Researcher: The site on our target, Atherin from Trichinella, mixes exposed hydrophobic side chains with charged ones, across helices and loops. How does a small helical binder cover the oily parts while accommodating the charges?

Target sequence: MVTPWTRLDRVKAQVNVAASPSPSLVPPQNLEKDEFGLPTLRYDPVLVEAAKTDVQAWSVVQVRQFIEKLGFSKEAEHFERKAIDGRALLLLGVNDYLDSLQVNAGPALKIYRRICTLRGMISGNP

Starting minibinder: MSKKEKIILMILLKFAESGVSDKIFKEFYRLVKKGANLEEIKKFVRENWPEHKEELLEILEEDDEQ

Modelled complex:
């Protein structure tokens, strides 16, 4: 861990009455890891909002827009070009991301990890 | 997925998330596709990625114990 977010600024992070939204619940989440040993992404607002929807029913355009929201606008064009809908998005394995989408391997892996996180959030088995 | 494949994927993801150069990432990926063993993977990490070396070697050693 080489990031400064391990500092103890969180000592005062108390959620008050639910009637007022809190600007931050638990800012440092530095020890929770995902299945790959990296800091968890399950609190990412894009993934949280996506998990509230019926992802398997997403159209190709909705998938493209989701990938754009994740910050991968160039890669999103390739998802649309390959006609990846919500069902395909959830079914593709790592090799499909690396070999079939014609996307650079680094961004492809980043997207794959975010989809793995989303899959866990949808199934309730993070 | 085999244990070795999971370890390799974890390393690839850490490379991707840290922003390592595309050349180093592609060379590591090619090494993996050729069927490199764990010692070759450890050597590659030590030689090509000193800024993340400790983190990546820790992952390799943890997963070897089981």
């Amino acid at each position: 861990m080489v990031t400064p977010w391990t500092r103890l600024d969180r000592v005062k992070a108390q959620v008050n009455v639910a009637a007022s939204p809190s600007p931050s619940l638990v800012p440092p989440q530095n020890l929770e890891k995902d299945e790959f040993g990296l800091p968890t992404l399950r609190y990412d607002p894009v993934l949280v909002e996506a998990a509230k929807t019926d992802v398997q029913a997403w159209s190709v355009v909705q998938v493209r827009q989701f990938i754009e929201k994740l910050g991968f606008s160039k890669e999103a064009e390739h998802f649309e070009r390959k006609a990846i809908d919500g069902r395909a998005l959830l079914l593709l394995g790592v090799n499909d991301y690396l070999d079939s989408l014609q996307v650079n391997a680094g961004p492809a892996l980043k997207i794959y990890r975010r989809i793995c996180t989303l899959r866990g959030m949808i199934s309730g088995n993070p | 997925m085999s244990k070795k494949e999971k370890i390799i994927l974890m390393i690839l993801l850490k490379f991707a998330e840290s922003g390592v150069s595309d050349k180093i990432f592609k060379e590591f990926y090619r090494l993996v596709k050729k069927g490199a063993n764990l010692e070759e993977i450890k050597k590659f990490v030590r030689e090509n990625w000193p800024e993340h070396k400790e983190e990546l070697l820790e992952i390799l050693e943890e997963d070897d114990e089981q």

Modeller: Every complex here is modelled, so structures and binding outcomes are predictions rather than measurements. Initially, the binder's first helix lies against target Phe36, Leu109 and Arg113, while its second reaches target Leu98, Asp99 and Ala105. Each mutant is made from the running best and compared with it.

Researcher: Is E17R with Y29F deleterious to binding?

Modeller: Yes, severely, by prediction. Binder Glu17 starts with salt bridges to target Arg113 and Arg114, and binder Tyr29 rests on target Leu98. The mutant has no reliable pose, so its contacts are unknown. Repulsion between arginines is a plausible cause, though Y29F may contribute.

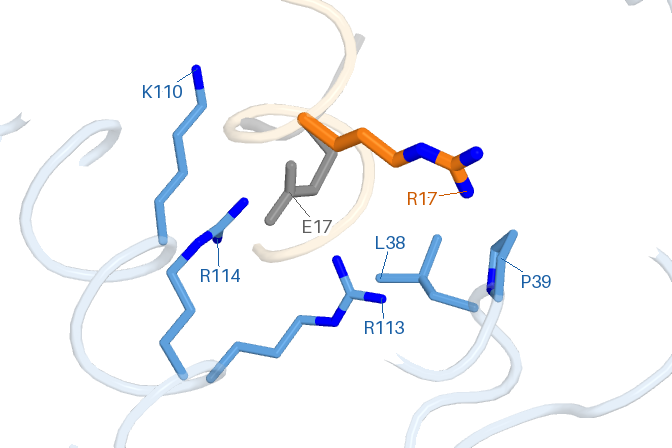
E17R, overlaid on the earlier pose near target Arg113 and Arg114, with the old side chain gray, the new orange and target residues blue. In every panel, a dashed line is a polar contact in that particular model; a bond that most other predictions lack is treated as absent in the text.

Researcher: Should K6R, D22N and K26E together be avoided?

Modeller: Not necessarily; they are predicted to be neutral. Binder Arg6 gains a salt bridge to target Glu35, Asn22 loses a faint touch on target Asn104, and Glu26 grazes target Ala105. The new charge pair brings no net benefit here, and the starting design stays.

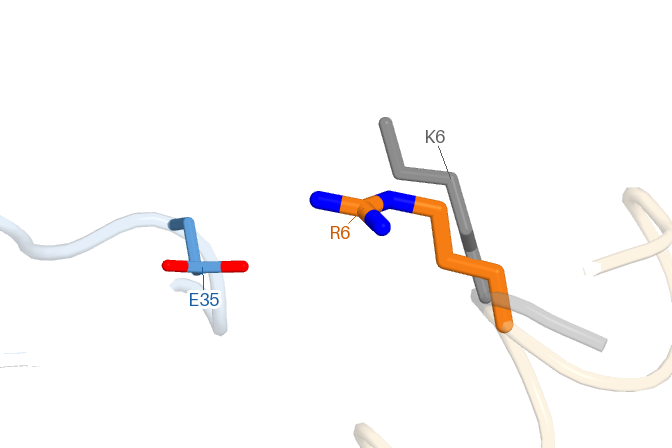
K6R beside target Glu35.

Researcher: Does L9V with Y29M make the binder stick better?

Modeller: No, predicted binding is worse. Binder Val9 keeps leucine's contact with target Phe36 and adds Val94, but Met29 only brushes target Leu98, where tyrosine packs. That thinner cover may be the cost, though the substitutions cannot be separated.

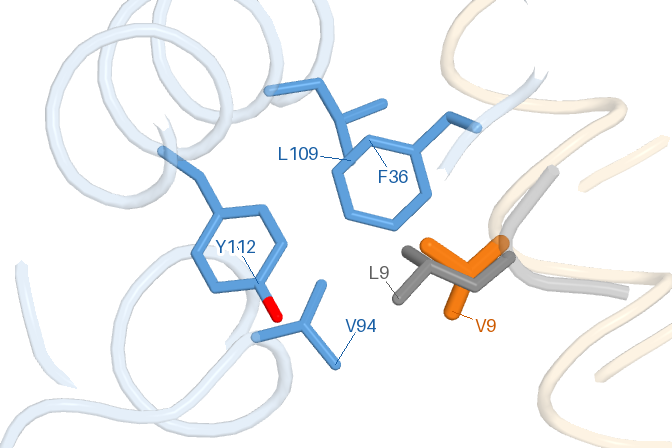
L9V among target Phe36, Val94, Leu109 and Tyr112.

Researcher: Before I order K6R, K14W and Y29R together, do they hurt binding?

Modeller: No, they are predicted to help, and become the running best. The pose shifts. Binder Lys14 hydrogen-bonds to the backbone of target Gly37; Trp14 bonds to that of Phe36 instead and lies across Gly37 and Leu38. Binder Arg29 only skims target Leu98, Asp99 and Ala105, and Arg6 has no stable partner. The broad indole covering the loop is a likely contributor.

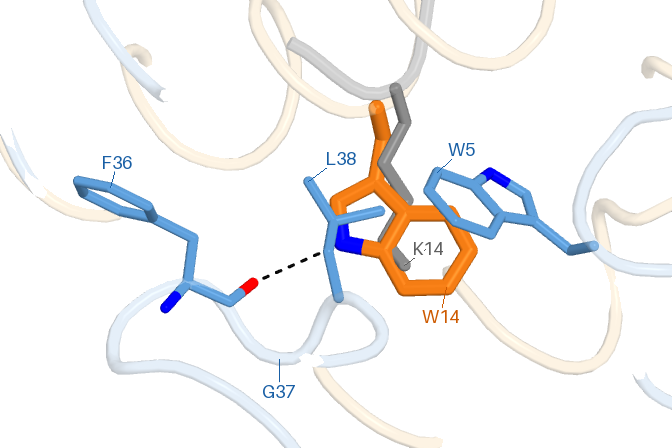
K14W beside target Trp5, Phe36, Gly37 and Leu38.

Researcher: Is I8V with M10I deleterious?

Modeller: No, the models find it advantageous, and both are carried forward. Binder position 8 has no lasting target contact either way, and Ile10 touches target Phe36 more lightly than methionine does. The pose shifts, but these contacts do not explain the gain.

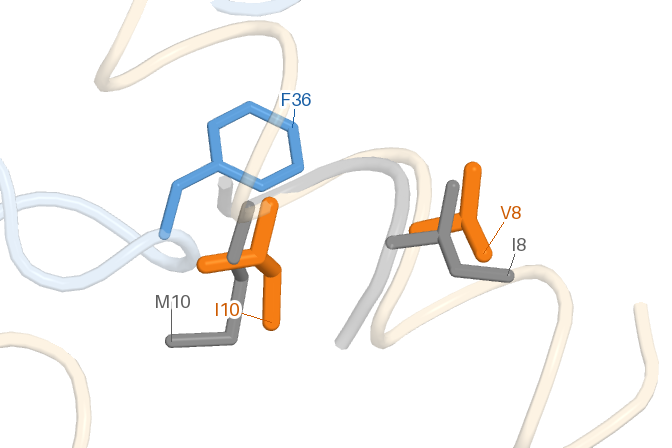
M10I and I8V, with target Phe36.

Researcher: Should I avoid R6Y with I59H?

Modeller: Not necessarily; expected binding is about level, so the running best stands. Binder Arg6, by now paired with target Glu35, gives way to a tyrosine that hydrogen-bonds to target Asp34 and Arg113. Binder position 59 trades packing on target Gly37 for Phe36 and a bond to Glu35's backbone. In the shifted pose, binder Leu13 and Trp14 lose their links to target Phe36, so gains and losses may cancel.

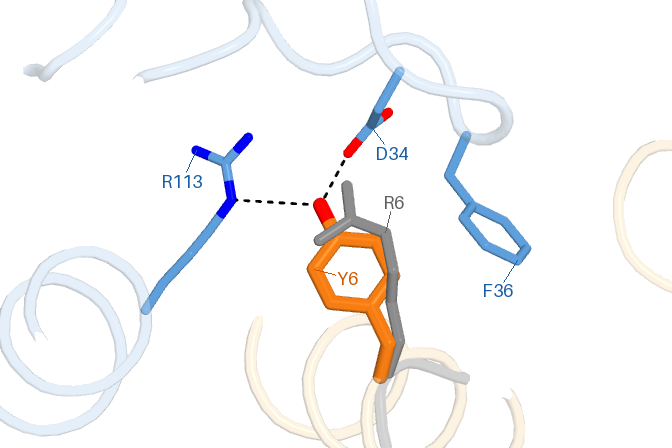
R6Y with target Asp34, Phe36 and Arg113, the old binder overlaid on the new pose.

Researcher: Do L12I, L13R and E17D together tighten binding?

Modeller: No, predicted binding is far worse, and the model finds no trustworthy pose. In the running best, binder Leu12 and Leu13 cover target Leu109, Leu13 also meets target Phe36, and binder Glu17 pairs with the two target arginines. Putting a charge into that hydrophobic patch is my main suspect, but this is inference.

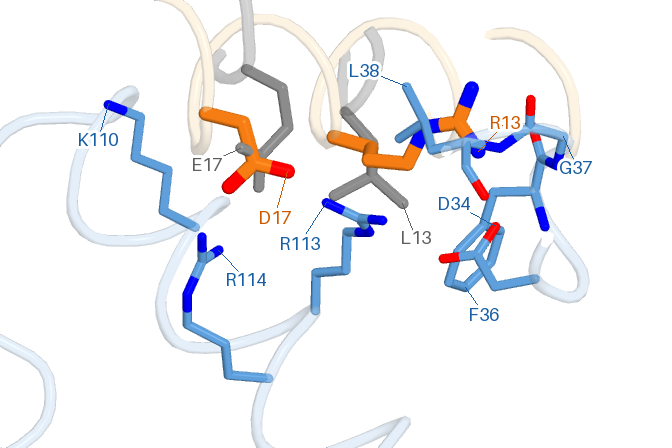
L13R and E17D, overlaid on the earlier pose near target Phe36, Arg113 and Arg114.

Researcher: Would ordering R6M with L13S cost me binding?

Modeller: Yes, it is predicted to suffer badly. Binder Met6 loses arginine's salt bridge and backbone bond to target Glu35. Binder Ser13 still meets target Phe36 but no longer reaches Leu109. Since position 6 has changed before without net harm, the small polar serine seems the likelier culprit.

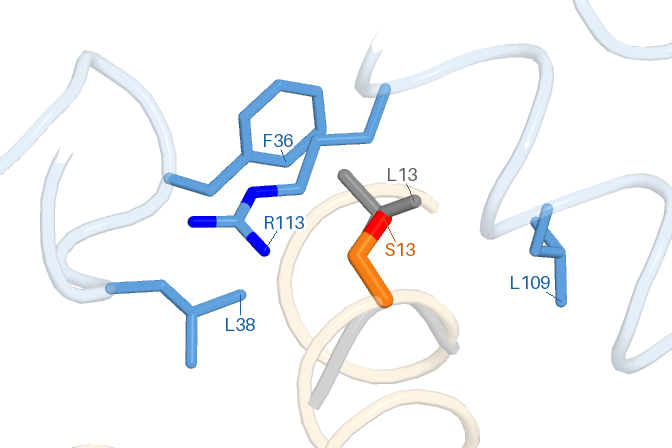
L13S among target Phe36, Leu38, Leu109 and Arg113.

Researcher: Is L13W with W14V deleterious?

Modeller: Yes, in the prediction. Binder Trp13 keeps leucine's partners, adds target Leu38, Tyr112, Arg113 and Cys116, and bonds to the backbone of Leu109. But binder Val14 gives up the bond to target Phe36 and scarcely reaches Leu38, and the pose moves. The wider reach at 13 may fail to repay the uncovered loop, or its bulk may itself be a burden.

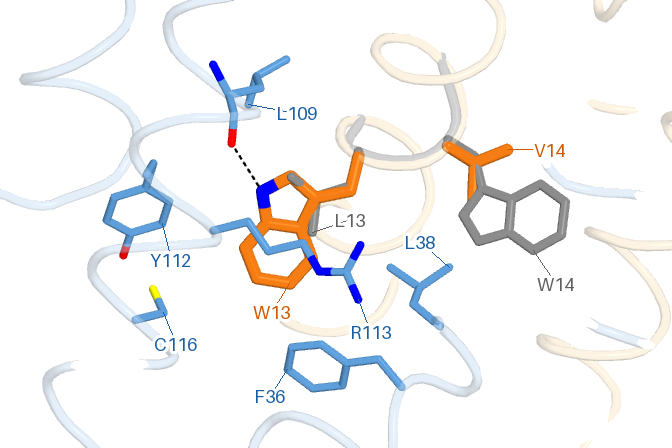
L13W and W14V near target Phe36, Leu38 and Tyr112, the old binder overlaid on the new pose.

Researcher: Should E17D with F25L be avoided?

Modeller: No, it boosts computed binding and becomes the running best. Binder Asp17 keeps the salt bridge to target Arg113 but drops Arg114. Binder Leu25 retains target Ala105 and Leu109 while leaving Gly106. As the pose shifts, binder Asp22 bonds to target Gly106's backbone and binder Arg29 to target Asn95. The shorter side chains may allow closer seating. E17D alone therefore seems unlikely to explain the earlier collapse with L12I and L13R.

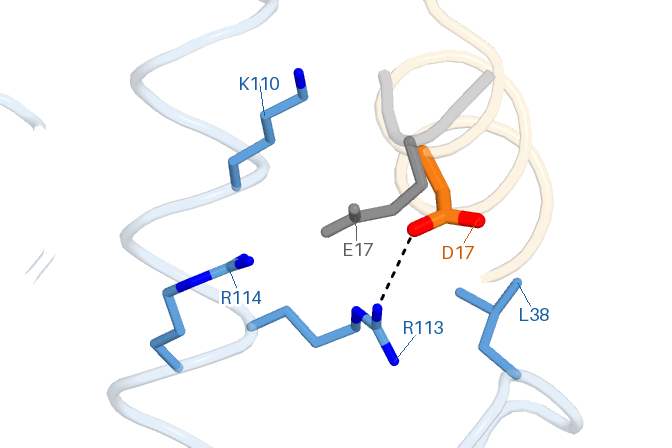
E17D beside target Leu38, Lys110, Arg113 and Arg114.

Researcher: Do R6W, A16E and R29F together make it stick better?

Modeller: No, predicted binding falls sharply. Binder Trp6 replaces polar bonds to target Glu35 with packing on Trp5, Glu35 and Phe36. Binder Glu16 keeps alanine's contact with target Leu109 and pairs with Lys110. Binder Phe29 cannot reproduce arginine's bonds to target Asn95 and Asp99. The pose moves and binder Asp17 loses target Arg113, so the new contacts may come at the expense of better ones.

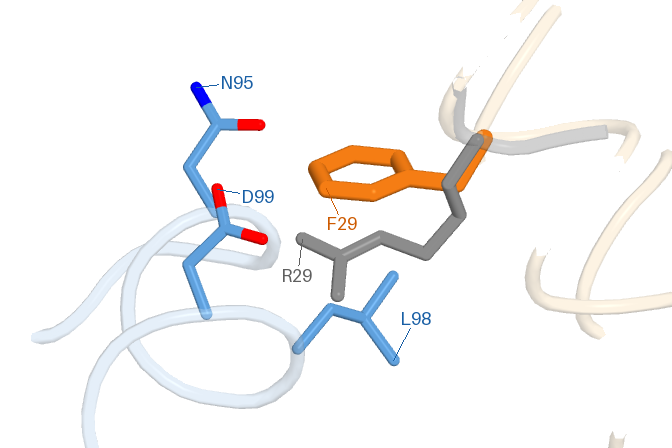
R29F with target Asn95, Leu98 and Asp99, the old binder overlaid on the new pose.

Researcher: Before L25I with D63I goes on the order sheet, does it hurt?

Modeller: No, it helps in the models, and is the new running best. Binder Ile25 touches target Ala105 and Leu109 just as leucine does, and position 63 stays off the interface. With a shift in pose, binder Asp22 gains packing and a backbone bond at target Ala105. Carboxylates suit the exposed amides at a helix's start, which may explain the gain, though neither substitution is isolated.

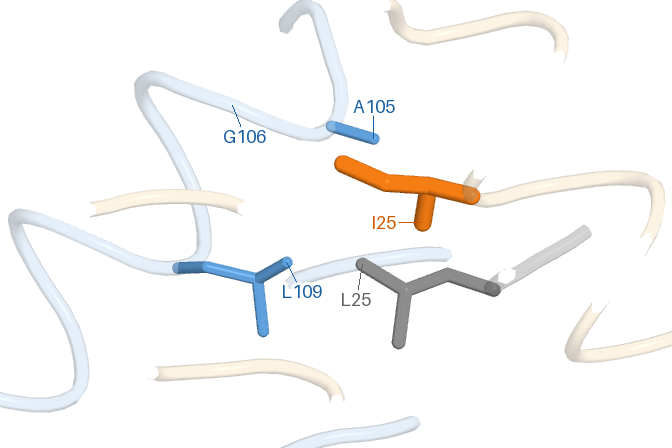
L25I beside target Ala105, Gly106 and Leu109.

Researcher: Is A16F with E55H deleterious?

Modeller: Yes, strongly so by prediction. Binder Phe16 adds target Ala105 to alanine's contacts with Gly106 and Leu109, while His55 loses a marginal touch on target Gly37. The pose shifts and binder Asp22 loses both backbone bonds, suggesting that the ring wedges the surfaces apart.

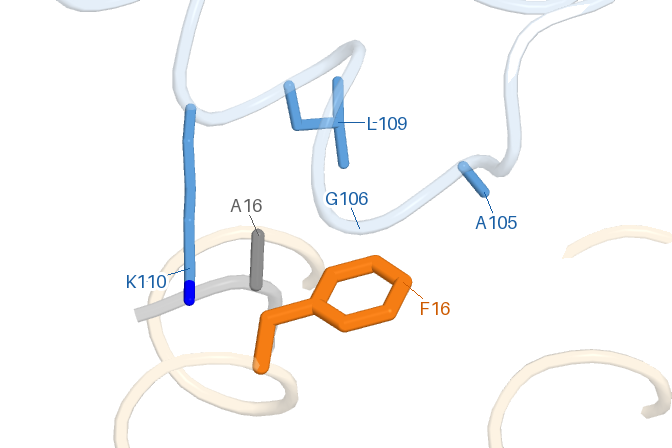
A16F against target Ala105, Gly106, Leu109 and Lys110.

Researcher: Should I steer clear of L9I with L12S?

Modeller: Yes, expected binding drops. Binder Leu9 spans target Phe36, Val94 and Tyr112, whereas isoleucine keeps only Val94. Binder Ser12 still touches target Leu109, with less nonpolar surface than leucine, and binder Asp22 loses its bond to target Ala105. Reduced hydrophobic cover probably explains the drop.

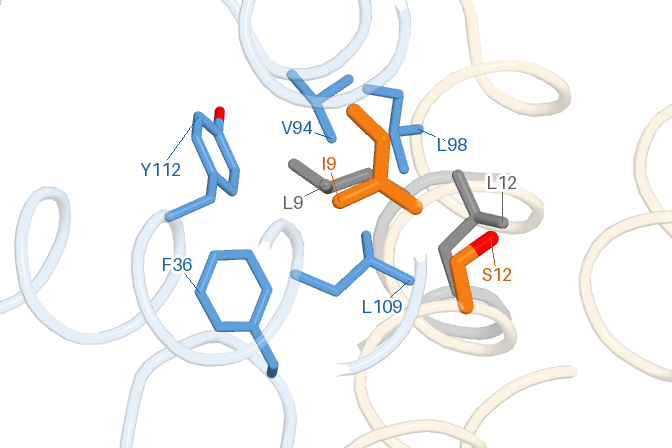
L9I and L12S among target Phe36, Val94, Leu109 and Tyr112.

Researcher: Does L12Y with W14I improve the grip?

Modeller: No, the predicted grip is much weaker. Binder Tyr12 adds target Leu98 to Leu109, but binder Ile14 keeps only target Leu38, losing Gly37 and the bond to Phe36. Like valine, it lacks the indole's breadth and hydrogen-bond donor. The pose also shifts, and tyrosine may share the blame.

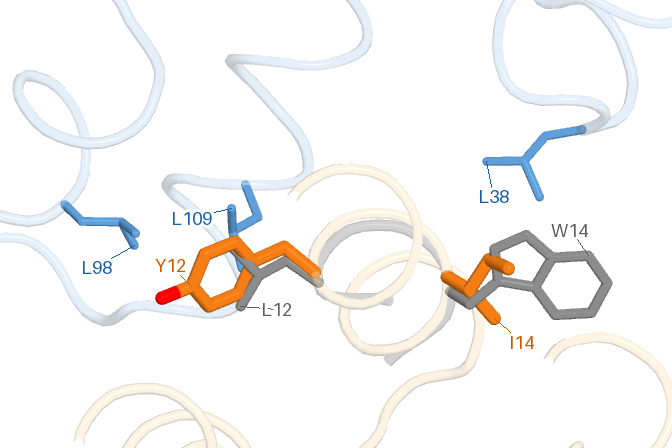
W14I and L12Y with target Leu38, Leu98 and Leu109, the old binder overlaid on the new pose.

Researcher: If I order L13W, A16Q and E62Y together, does binding suffer?

Modeller: Yes, heavily, according to the models. Binder Trp13 again extends to target Tyr112 and Cys116, Gln16 adds target Lys110, and position 62 remains out of contact. Yet binder Leu9 loses target Phe36, Asp17 loses target Arg113, and Asp22 loses its bond to target Ala105. Extra bulk appears to disturb the neighbours, even with binder Trp14 intact.

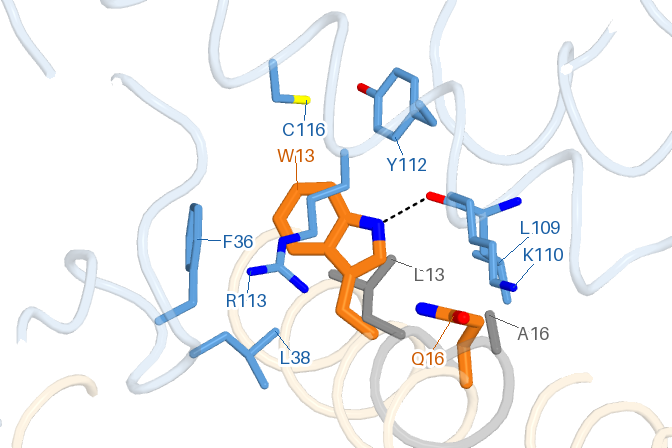
L13W and A16Q near target Phe36, Leu109, Lys110 and Arg113.

Researcher: Is A16H with D22H deleterious?

Modeller: Yes, the predicted loss is large. Binder His16 touches target Gly106 and Leu109 as alanine does, but His22 gives up all of aspartate's contacts. In the shifted pose, binder Ile25 leaves target Ala105 and Leu109, and binder Arg29 loses target Asn95. Crowding and the missing carboxylate could each loosen the second helix.

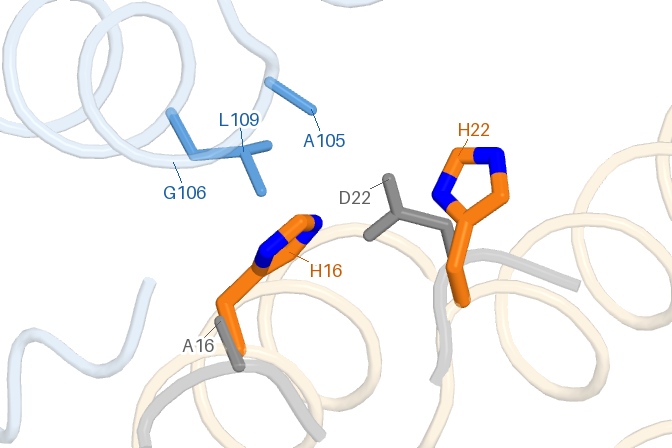
A16H and D22H with target Ala105, Gly106 and Leu109, the old binder overlaid on the new pose.

Researcher: Which design is best overall?

Modeller: The one from L25I with D63I, which has a confidently modelled interface and is predicted to bind far better than the start. Altogether it carries K6R, I8V, M10I, K14W, E17D, F25I, Y29R and D63I.

Final sequence: MSKKERIVLIILLWFADSGVSDKIIKEFRRLVKKGANLEEIKKFVRENWPEHKEELLEILEEIDEQ

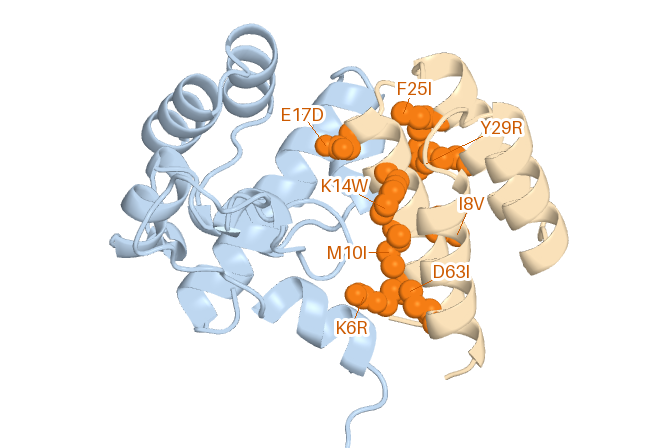
The whole final complex, target pale blue and binder pale orange, with side chains changed from the start as orange spheres.

Researcher: What does this target want from a binder?

Modeller: The predictions favor leucines at binder positions 9, 12 and 13 over the hydrophobic patch around target Phe36 and Leu109, with an aliphatic residue at 25 against target Ala105 and Leu109. They favor tryptophan at 14, covering the target loop and bonding to its backbone. Around that core, binder Asp17 meets target Arg113, Asp22 holds the backbone of target Ala105 and Gly106, and Arg29 meets target Asn95 and Asp99. Binder position 6 is more permissive.

Because substitutions come in groups, each preference is an inference. Still, the predictions argue against anything bulkier than alanine at binder position 16, a positive charge at 17, polar or oversized residues at 13, and smaller aliphatic replacements for Trp14. Added contacts seem to count for little when they displace these anchors.